Side-chain chemistry of a minibinder against a histidine phosphatase

A protein surface that mixes charged groups, nonpolar side chains and exposed backbone poses a chemical problem: a binder must cover it while compensating the polar atoms for the water they lose. Here that surface belonged to a histidine phosphatase family protein from Polyangiaceae, and the binder was a 91-residue miniprotein that faced it with helices 2 and 3. Structures and the effects of substitutions were inferred from computed predictions, not measured.

Target sequence: MRLYIMRHGHAADSSPTGRDRDRPLTDDGRRNIERVGALLRAHHGAQLPWILSSTYLRAAQTAEIMARFVADSAVQLDQHQELEADEPLPMSMLRGLAERDVDTLIVGHHPMVIAMLRILVRDSAKLPLGLQPGMLVGIERTKRDVPSSPVEGTFNVSTILKP

Starting binder: SEEEKQYKEAIKELKKLLKRLKKLKKKMEKIVEKRRKEGKKPDQKQEDEFTGLIALVASVEEALGAGPTLEEAKDFVKMAKAVIRLGEPLL

The predicted pose of the binder on its target:
Amino acid sequence: MRLYIMRHGHAADSSPTGRDRDRPLTDDGRRNIERVGALLRAHHGAQLPWILSSTYLRAAQTAEIMARFVADSAVQLDQHQELEADEPLPMSMLRGLAERDVDTLIVGHHPMVIAMLRILVRDSAKLPLGLQPGMLVGIERTKRDVPSSPVEGTFNVSTILKP
Amino acid sequence: SEEEKQYKEAIKELKKLLKRLKKLKKKMEKIVEKRRKEGKKPDQKQEDEFTGLIALVASVEEALGAGPTLEEAKDFVKMAKAVIRLGEPLL
């Protein structure tokens, strides 16, 4: 299975409602996500079956833009509360992903996205120091005879995409 | 300036929380290792908390070494507090 873990694009400093969760992507943020969408399409193709995002507007908007590039009408596009900015690491969600074994894009927030990658990736030296807005890391599951965890250290880095 | 004061306070709090995370990680490590030595079935909540603490401690240490922005430091503070709230009751 292949996972793509992405930090949402650059967002406005404020929102019309005054709530942080409602801060939208900026115009530059949208253009940067479109660039990353094109790069991921070249790497993965246009039939990614599943896209998960935080419920925060900037993450949902990022996921919608990405879907235009890497998905078709069969895509399942979901929002997940465990990916929200104030949440702890989403261990239950990560186990669920491993059980489904379906290629997935995850759109989340700093610092959760880099912490998730550190859990999943066998060789953390291959990871960037952190993800900038719109940055994406692609990882691919390795085959193991008897893994100690269905999640921990079961992936290798396959690509790093920047806007 | 007010921004410099906020930054210093956020870094100070993050360093304080990092010490708490490391202490919690060490305590959780002992609990998980004892259960493994006794040959008992793994407790999924304890294992998840320990794995998360390893990843978060590493991430905070790397960010502090690289010099986070004010917003990045505040985000780590929020996440560290959430992880501590989840993990301390498991001791």

Each round altered the parent, meaning the best design up to that point. All substitutions were in the binder, and target residues are marked as such.

1. The substitution p.Met79Tyr replaced a helix 3 methionine that lay against target Leu89, Pro111 and Met112. Predicted binding strength seemed far higher than the parent's, and the variant became the parent. Tyr79 kept the contacts with target Pro111 and Met112 and hydrogen-bonded to the backbone of target Glu87 and Leu89. It probably suited this spot by combining a ring for packing with a hydroxyl for the exposed loop.

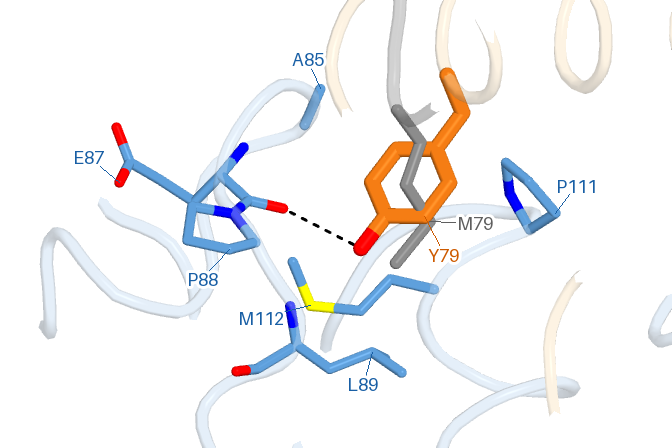
The p.Met79Tyr site with target Glu87, Leu89, Pro111 and Met112, showing the old side chain in gray, the new in orange and target residues in blue. The close-ups each come from a single predicted structure, whose polar contacts are dashed; the description keeps to bonds found in a majority of the models.

2. In helix 2, Ala66 touched target Leu129. Consider p.Ala66Asp, which worsened predicted binding greatly and was discarded. Asp66 still met the leucine, suggesting a penalty for holding a charge against a nonpolar side chain.

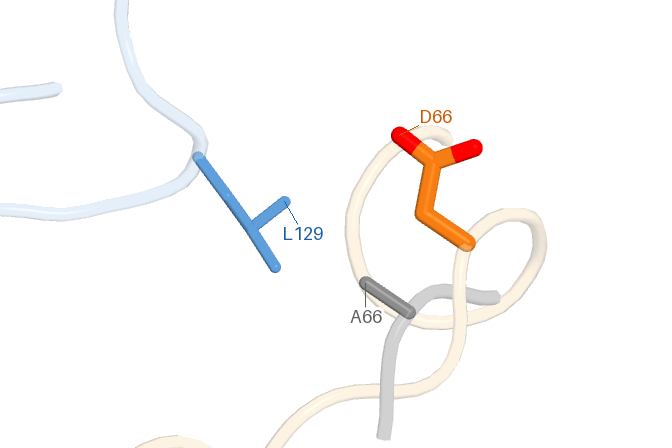
The p.Ala66Asp site beside target Leu129.

3. The binder was changed by p.Glu72Lys and p.Asp75Asn in helix 3. Both acids had touched target His110, with Glu72 hydrogen-bonded to target Gln132 and Asp75 salt-bridged to target Arg7. What followed for predicted binding was severe impairment, and the parent stayed. No reliable pose emerged. Making this patch more positive near an arginine was a plausible cause, though neither substitution was isolated.

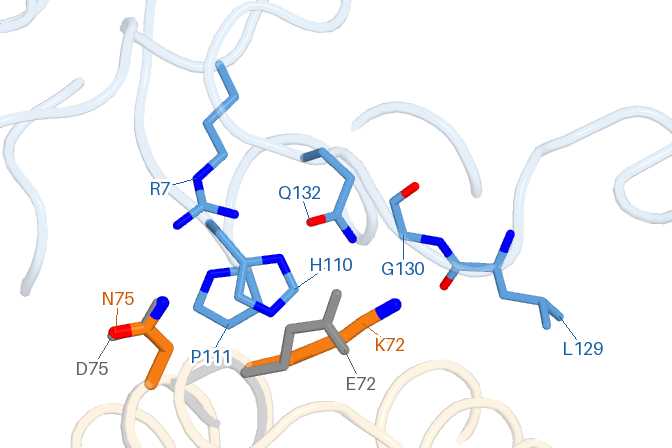
The p.Glu72Lys and p.Asp75Asn variant laid onto the parent's pose, with target Arg7, His110 and Gln132.

4. Also in helix 3, p.Glu71Lys reversed the charge of a residue salt-bridged to target Arg7. The change seemed to hurt predicted binding badly and was dropped. Lys71 only grazed the arginine, and binder Asp75 lost its own bridge to it. Repulsion between the positive groups probably unsettled the patch.

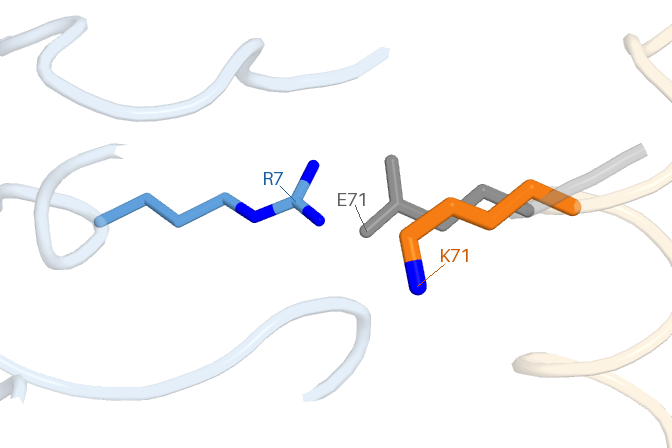
The p.Glu71Lys site beside target Arg7.

5. The substitution p.Glu72Asp shortened the acid that contacted target His110 and Gln132. Relative to the parent, it made a better predicted binder and was carried forward. Asp72 stayed against the histidine and traded the glutamine hydrogen bond for a salt bridge to target Arg7, while binder Ala66 left target Leu129. The shorter side chain apparently placed its polar end better for the arginine.

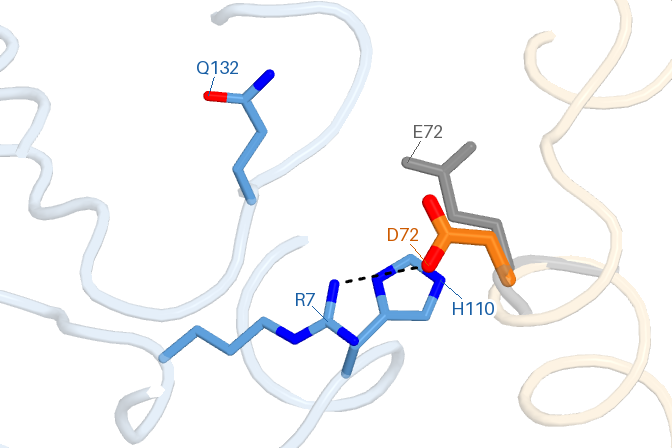
The p.Glu72Asp site with target Arg7, His110 and Gln132.

6. This round paired p.Glu62Asp in helix 2 with p.Phe76Tyr in helix 3. Glu62 had bridged to target Arg118 and touched target Leu129, while Phe76 rested on target His110 and Pro111. With both substitutions, predicted binding held steady, and the parent stayed. Each new residue kept the old partners, as might be expected of conservative replacements. Elsewhere, binder Lys78 reached target Asp86 and binder Thr51 left target Met91.

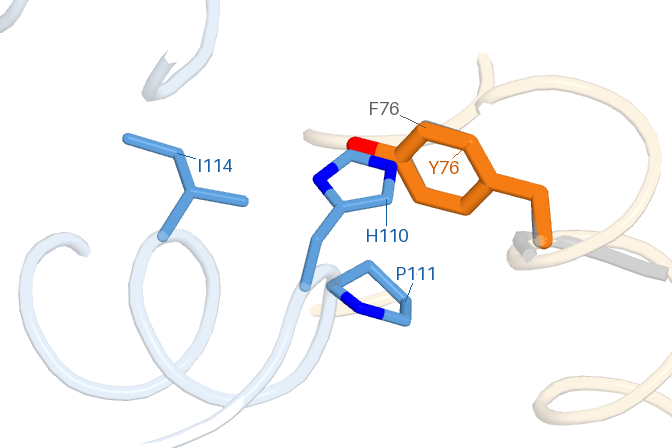
The p.Phe76Tyr site with target His110, Pro111 and Ile114.

7. Next, p.Phe76Leu replaced the ring on target His110 and Pro111, and p.Tyr79Phe altered the residue bonded to the backbone of target Glu87 and Leu89. Predicted binding strength seemed far lower than the parent's, and the pair was rejected. The variant could not be placed with confidence. Loss of the tyrosine hydroxyl was a reasonable explanation, but the leucine may have contributed.

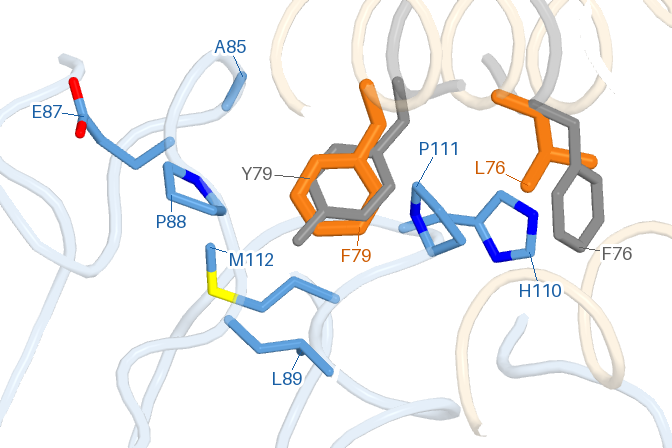
The p.Phe76Leu and p.Tyr79Phe sites with target Glu87, Leu89, His110 and Pro111.

8. Ala55 in helix 2 sat against target Ala115 and Ile119, while Tyr79 spanned target Asp86, Glu87, Leu89, Pro111 and Met112. Consider p.Ala55Ile with p.Tyr79Asn, which worsened modelled binding sharply and was not kept. Asn79 retained only the backbone bond to target Glu87 and contact with target Pro111. Ile55 kept its neighbours, but binder Thr51 lost target Met91 and Glu152. Shorter reach at 79, crowding at 55, or both may have been responsible.

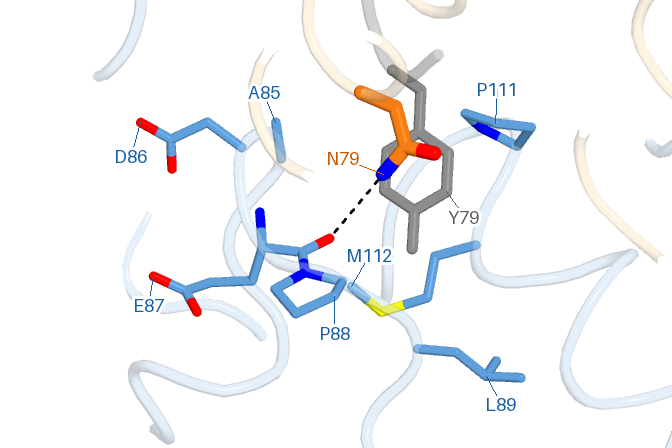
The p.Tyr79Asn site with target Glu87, Leu89, Pro111 and Met112.

9. The binder was changed by p.Ala55Leu alone, at the alanine facing target Ala115 and Ile119. What followed was a large predicted impairment, so alanine stayed. Leu55 touched only the isoleucine, binder Thr51 again lost target Met91 and Glu152, and binder Asp48 came near that like-charged glutamate. The extra bulk probably displaced this stretch of helix 2.

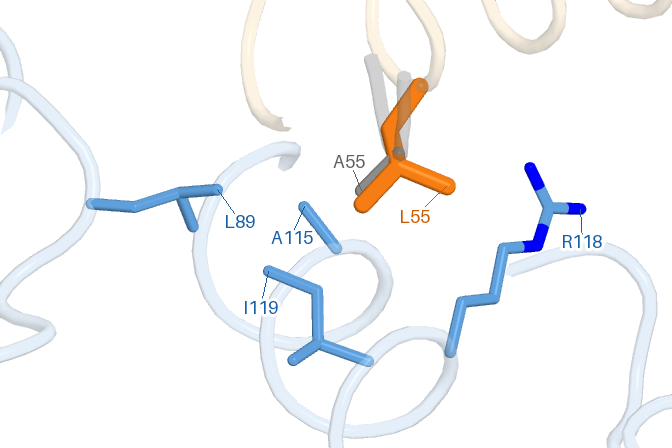
The p.Ala55Leu site with target Ala115 and Ile119.

10. In helix 2, p.Asp48Lys replaced an acid that lay on target Met91 and salt-bridged to target Arg95. The change seemed to hurt computed binding severely and was discarded. There was no dependable pose to inspect, but attraction to the arginine had presumably become repulsion.

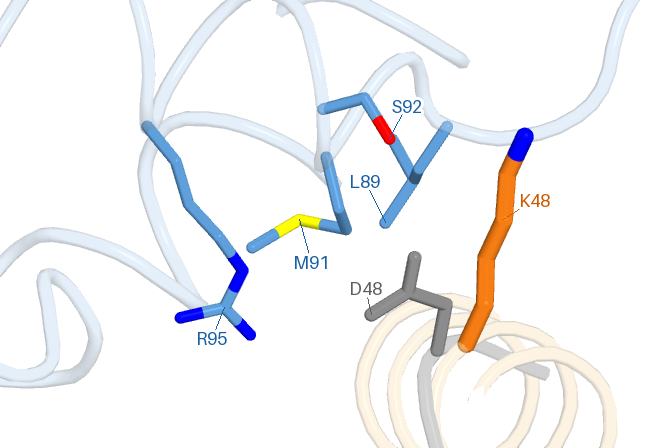
The p.Asp48Lys site with target Met91 and Arg95.

11. Here p.Asp48Asn neutralized the same partner of target Met91 and Arg95, and p.Ala58Val enlarged a helix 2 residue resting on target Arg118. Relative to the parent, the pair made a far poorer predicted binder and was dropped. Asn48 kept both partners, but its salt bridge became a hydrogen bond, and Val58 scarcely met target Arg118. Binder Gln44 also left target Arg95. Either lost charge or added bulk could have explained the result.

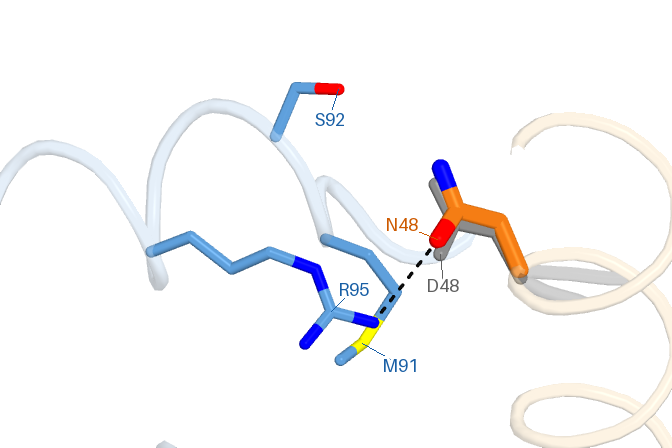
The p.Asp48Asn site with target Met91 and Arg95.

12. The substitution p.Asp72Asn neutralized an acid that bridged to target Arg7 and touched target His110. With it, predicted binding held steady, and the parent kept Asp72. Asn72 hydrogen-bonded to the arginine and still touched the histidine, to which binder Asp75 gained a hydrogen bond. Length and polarity apparently mattered more here than negative charge.

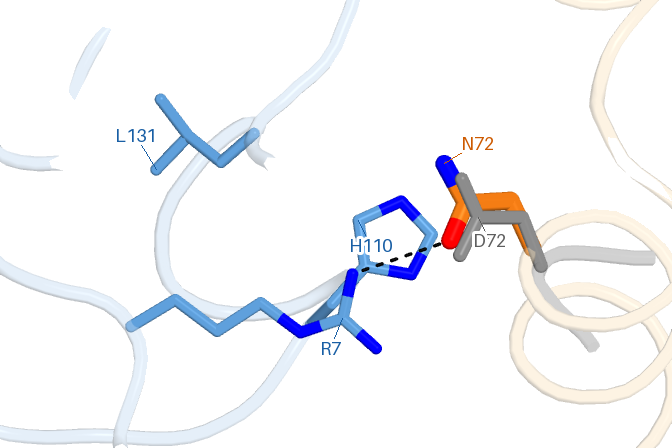
The p.Asp72Asn site with target Arg7 and His110.

13. This round combined p.Ala55Thr, facing target Ala115 and Ile119, with p.Asp72Thr, facing target Arg7 and His110. Predicted binding strength seemed far lower than the parent's, and neither was retained. The pose was uncertain. Branched threonine might have crowded position 55 or failed to reach the arginine from 72.

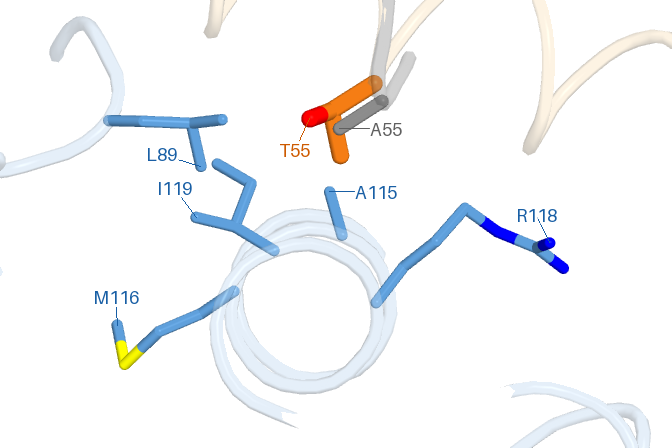
The variant carrying p.Ala55Thr laid onto the parent's pose, with target Ala115 and Ile119.

14. The parent's Phe76 still lay against target His110 and Pro111. Consider p.Phe76Tyr by itself, which tended to leave predicted binding alone and was not adopted. Tyr76 kept both contacts, and binder Lys78 gained a salt bridge to target Asp86. The added hydroxyl found no target partner, which may explain the indifference.

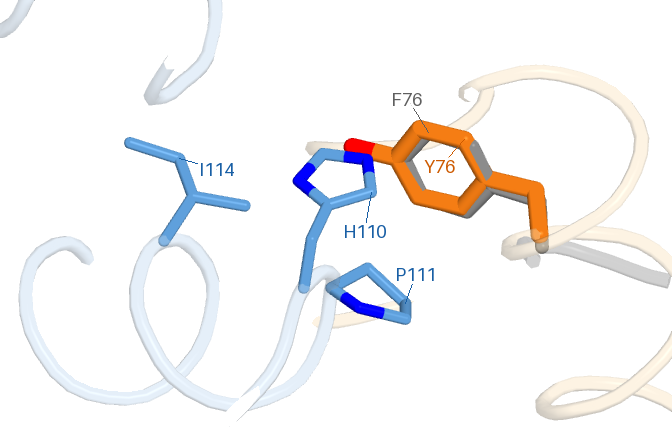
The p.Phe76Tyr site beside target His110 and Pro111.

15. The binder was changed by p.Asp75Ile and p.Phe76Thr. Both old residues had touched target His110, with Asp75 also bridging to target Arg7 and Phe76 covering target Pro111. What followed was no net predicted effect, and the parent stayed. Ile75 lay against the histidine and Thr76 hydrogen-bonded to it. That bond perhaps offset the losses, which included the arginine's bridges to binder positions 71 and 75 and the bond from binder Tyr79 to target Leu89.

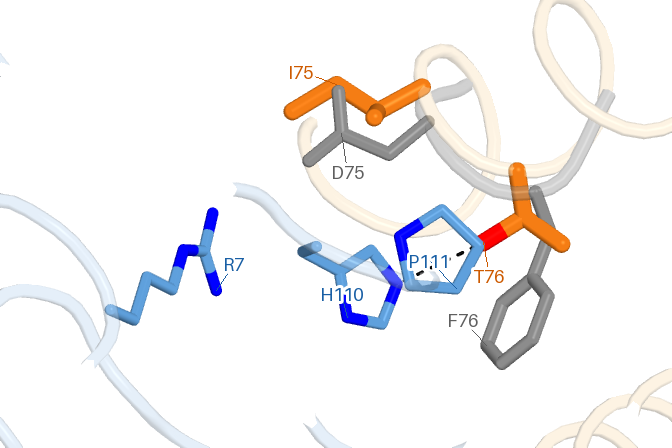
The p.Asp75Ile and p.Phe76Thr sites with target Arg7, His110 and Pro111.

16. In helix 3, p.Phe76Ser removed the ring on target His110 and Pro111, while p.Ala82Val enlarged a residue touching target Asp86. The change seemed to help predicted binding, and this variant became the parent. Ser76 hydrogen-bonded to the histidine and Val82 stayed against the aspartate, although binder Glu71 lost its bridge to target Arg7. The gain could have come from the new bond, fuller packing by valine, or both.

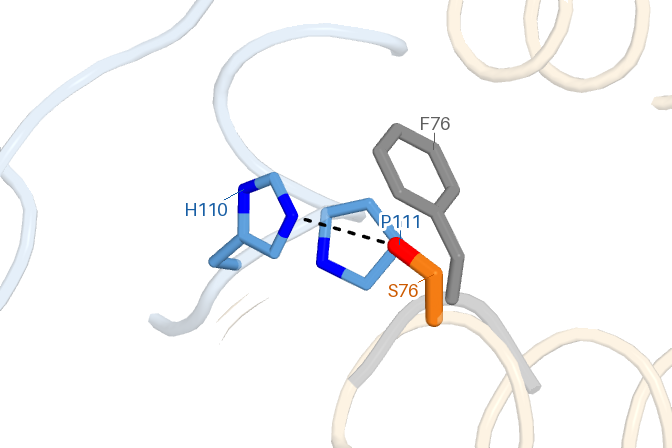
The p.Phe76Ser site with target His110 and Pro111.

17. In helix 2, p.Thr51Lys replaced a threonine that nestled among target Met91, Ile119 and Glu152 and hydrogen-bonded to the last. Relative to the parent, it made a poorer predicted binder and was rejected. Lys51 salt-bridged to the glutamate but lost both nonpolar partners, and binder Asp48 approached the same acid. The new ion pair probably did not repay those costs.

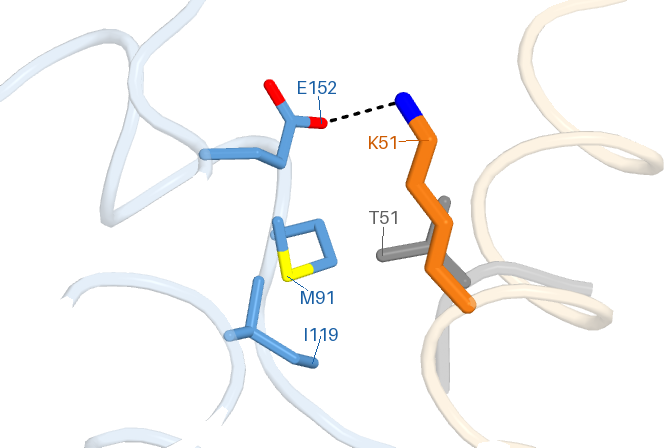
The p.Thr51Lys site with target Met91, Ile119 and Glu152.

18. Here p.Glu71Gly removed a side chain that only brushed target Arg7, and p.Tyr79Glu replaced the ring spanning target Glu87, Leu89, Pro111 and Met112. With these, predicted binding weakened greatly, and the parent stayed. Gly71 made no lasting target contact. Glu79 touched target Pro111 and bonded to the backbone of target Asp86, close to its negative charge. Repulsion, loss of the ring and glycine's tendency to loosen helices were all possible causes.

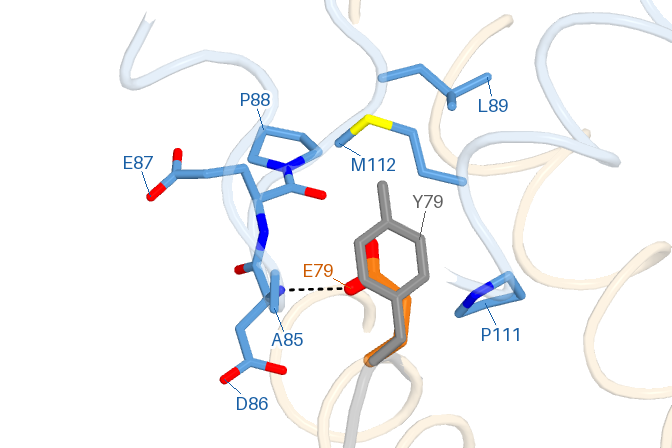
The p.Tyr79Glu site with target Asp86, Glu87, Leu89 and Pro111.

The best design overall came from round 16. It carried p.Glu72Asp, p.Phe76Ser, p.Met79Tyr and p.Ala82Val, had a confidently modelled interface, and was predicted to bind far better than the start.

Final binder: SEEEKQYKEAIKELKKLLKRLKKLKKKMEKIVEKRRKEGKKPDQKQEDEFTGLIALVASVEEALGAGPTLEDAKDSVKYAKVVIRLGEPLL

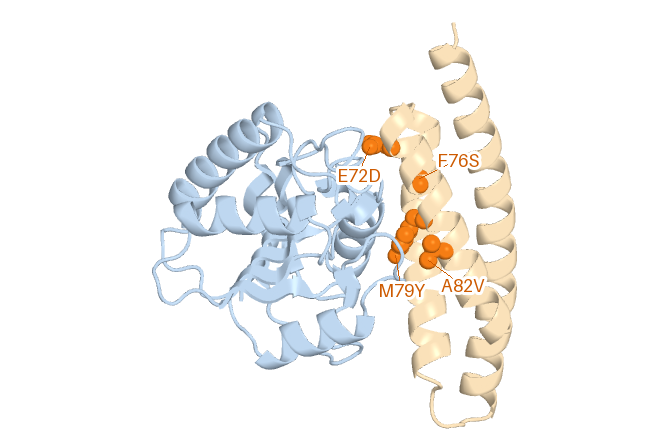
The final complex, with the target in pale blue, the binder in pale orange and side chains that differ from the start as orange spheres.

On binder helix 3, the predictions favored tyrosine at 79, which packed against target Pro111 and Met112 while bonding to loop backbone. They favored a short polar residue, aspartate or asparagine, at 72 beside target Arg7. Position 76 needed no ring: serine bonded to target His110 did best, though only tested together with valine at 82. Individual salt bridges to target Arg7 appeared dispensable, but variants with lysine at 71 or 72 fared badly.

On helix 2, the predictions favored aspartate at 48 opposite target Arg95, threonine at 51 for both packing and hydrogen bonding, and a small alanine at 55. Either acid at 62 could pair with target Arg118. They argued against adding bulk at 55, placing an acid at 66 against target Leu129, setting like charges face to face, and giving up the tyrosine at 79.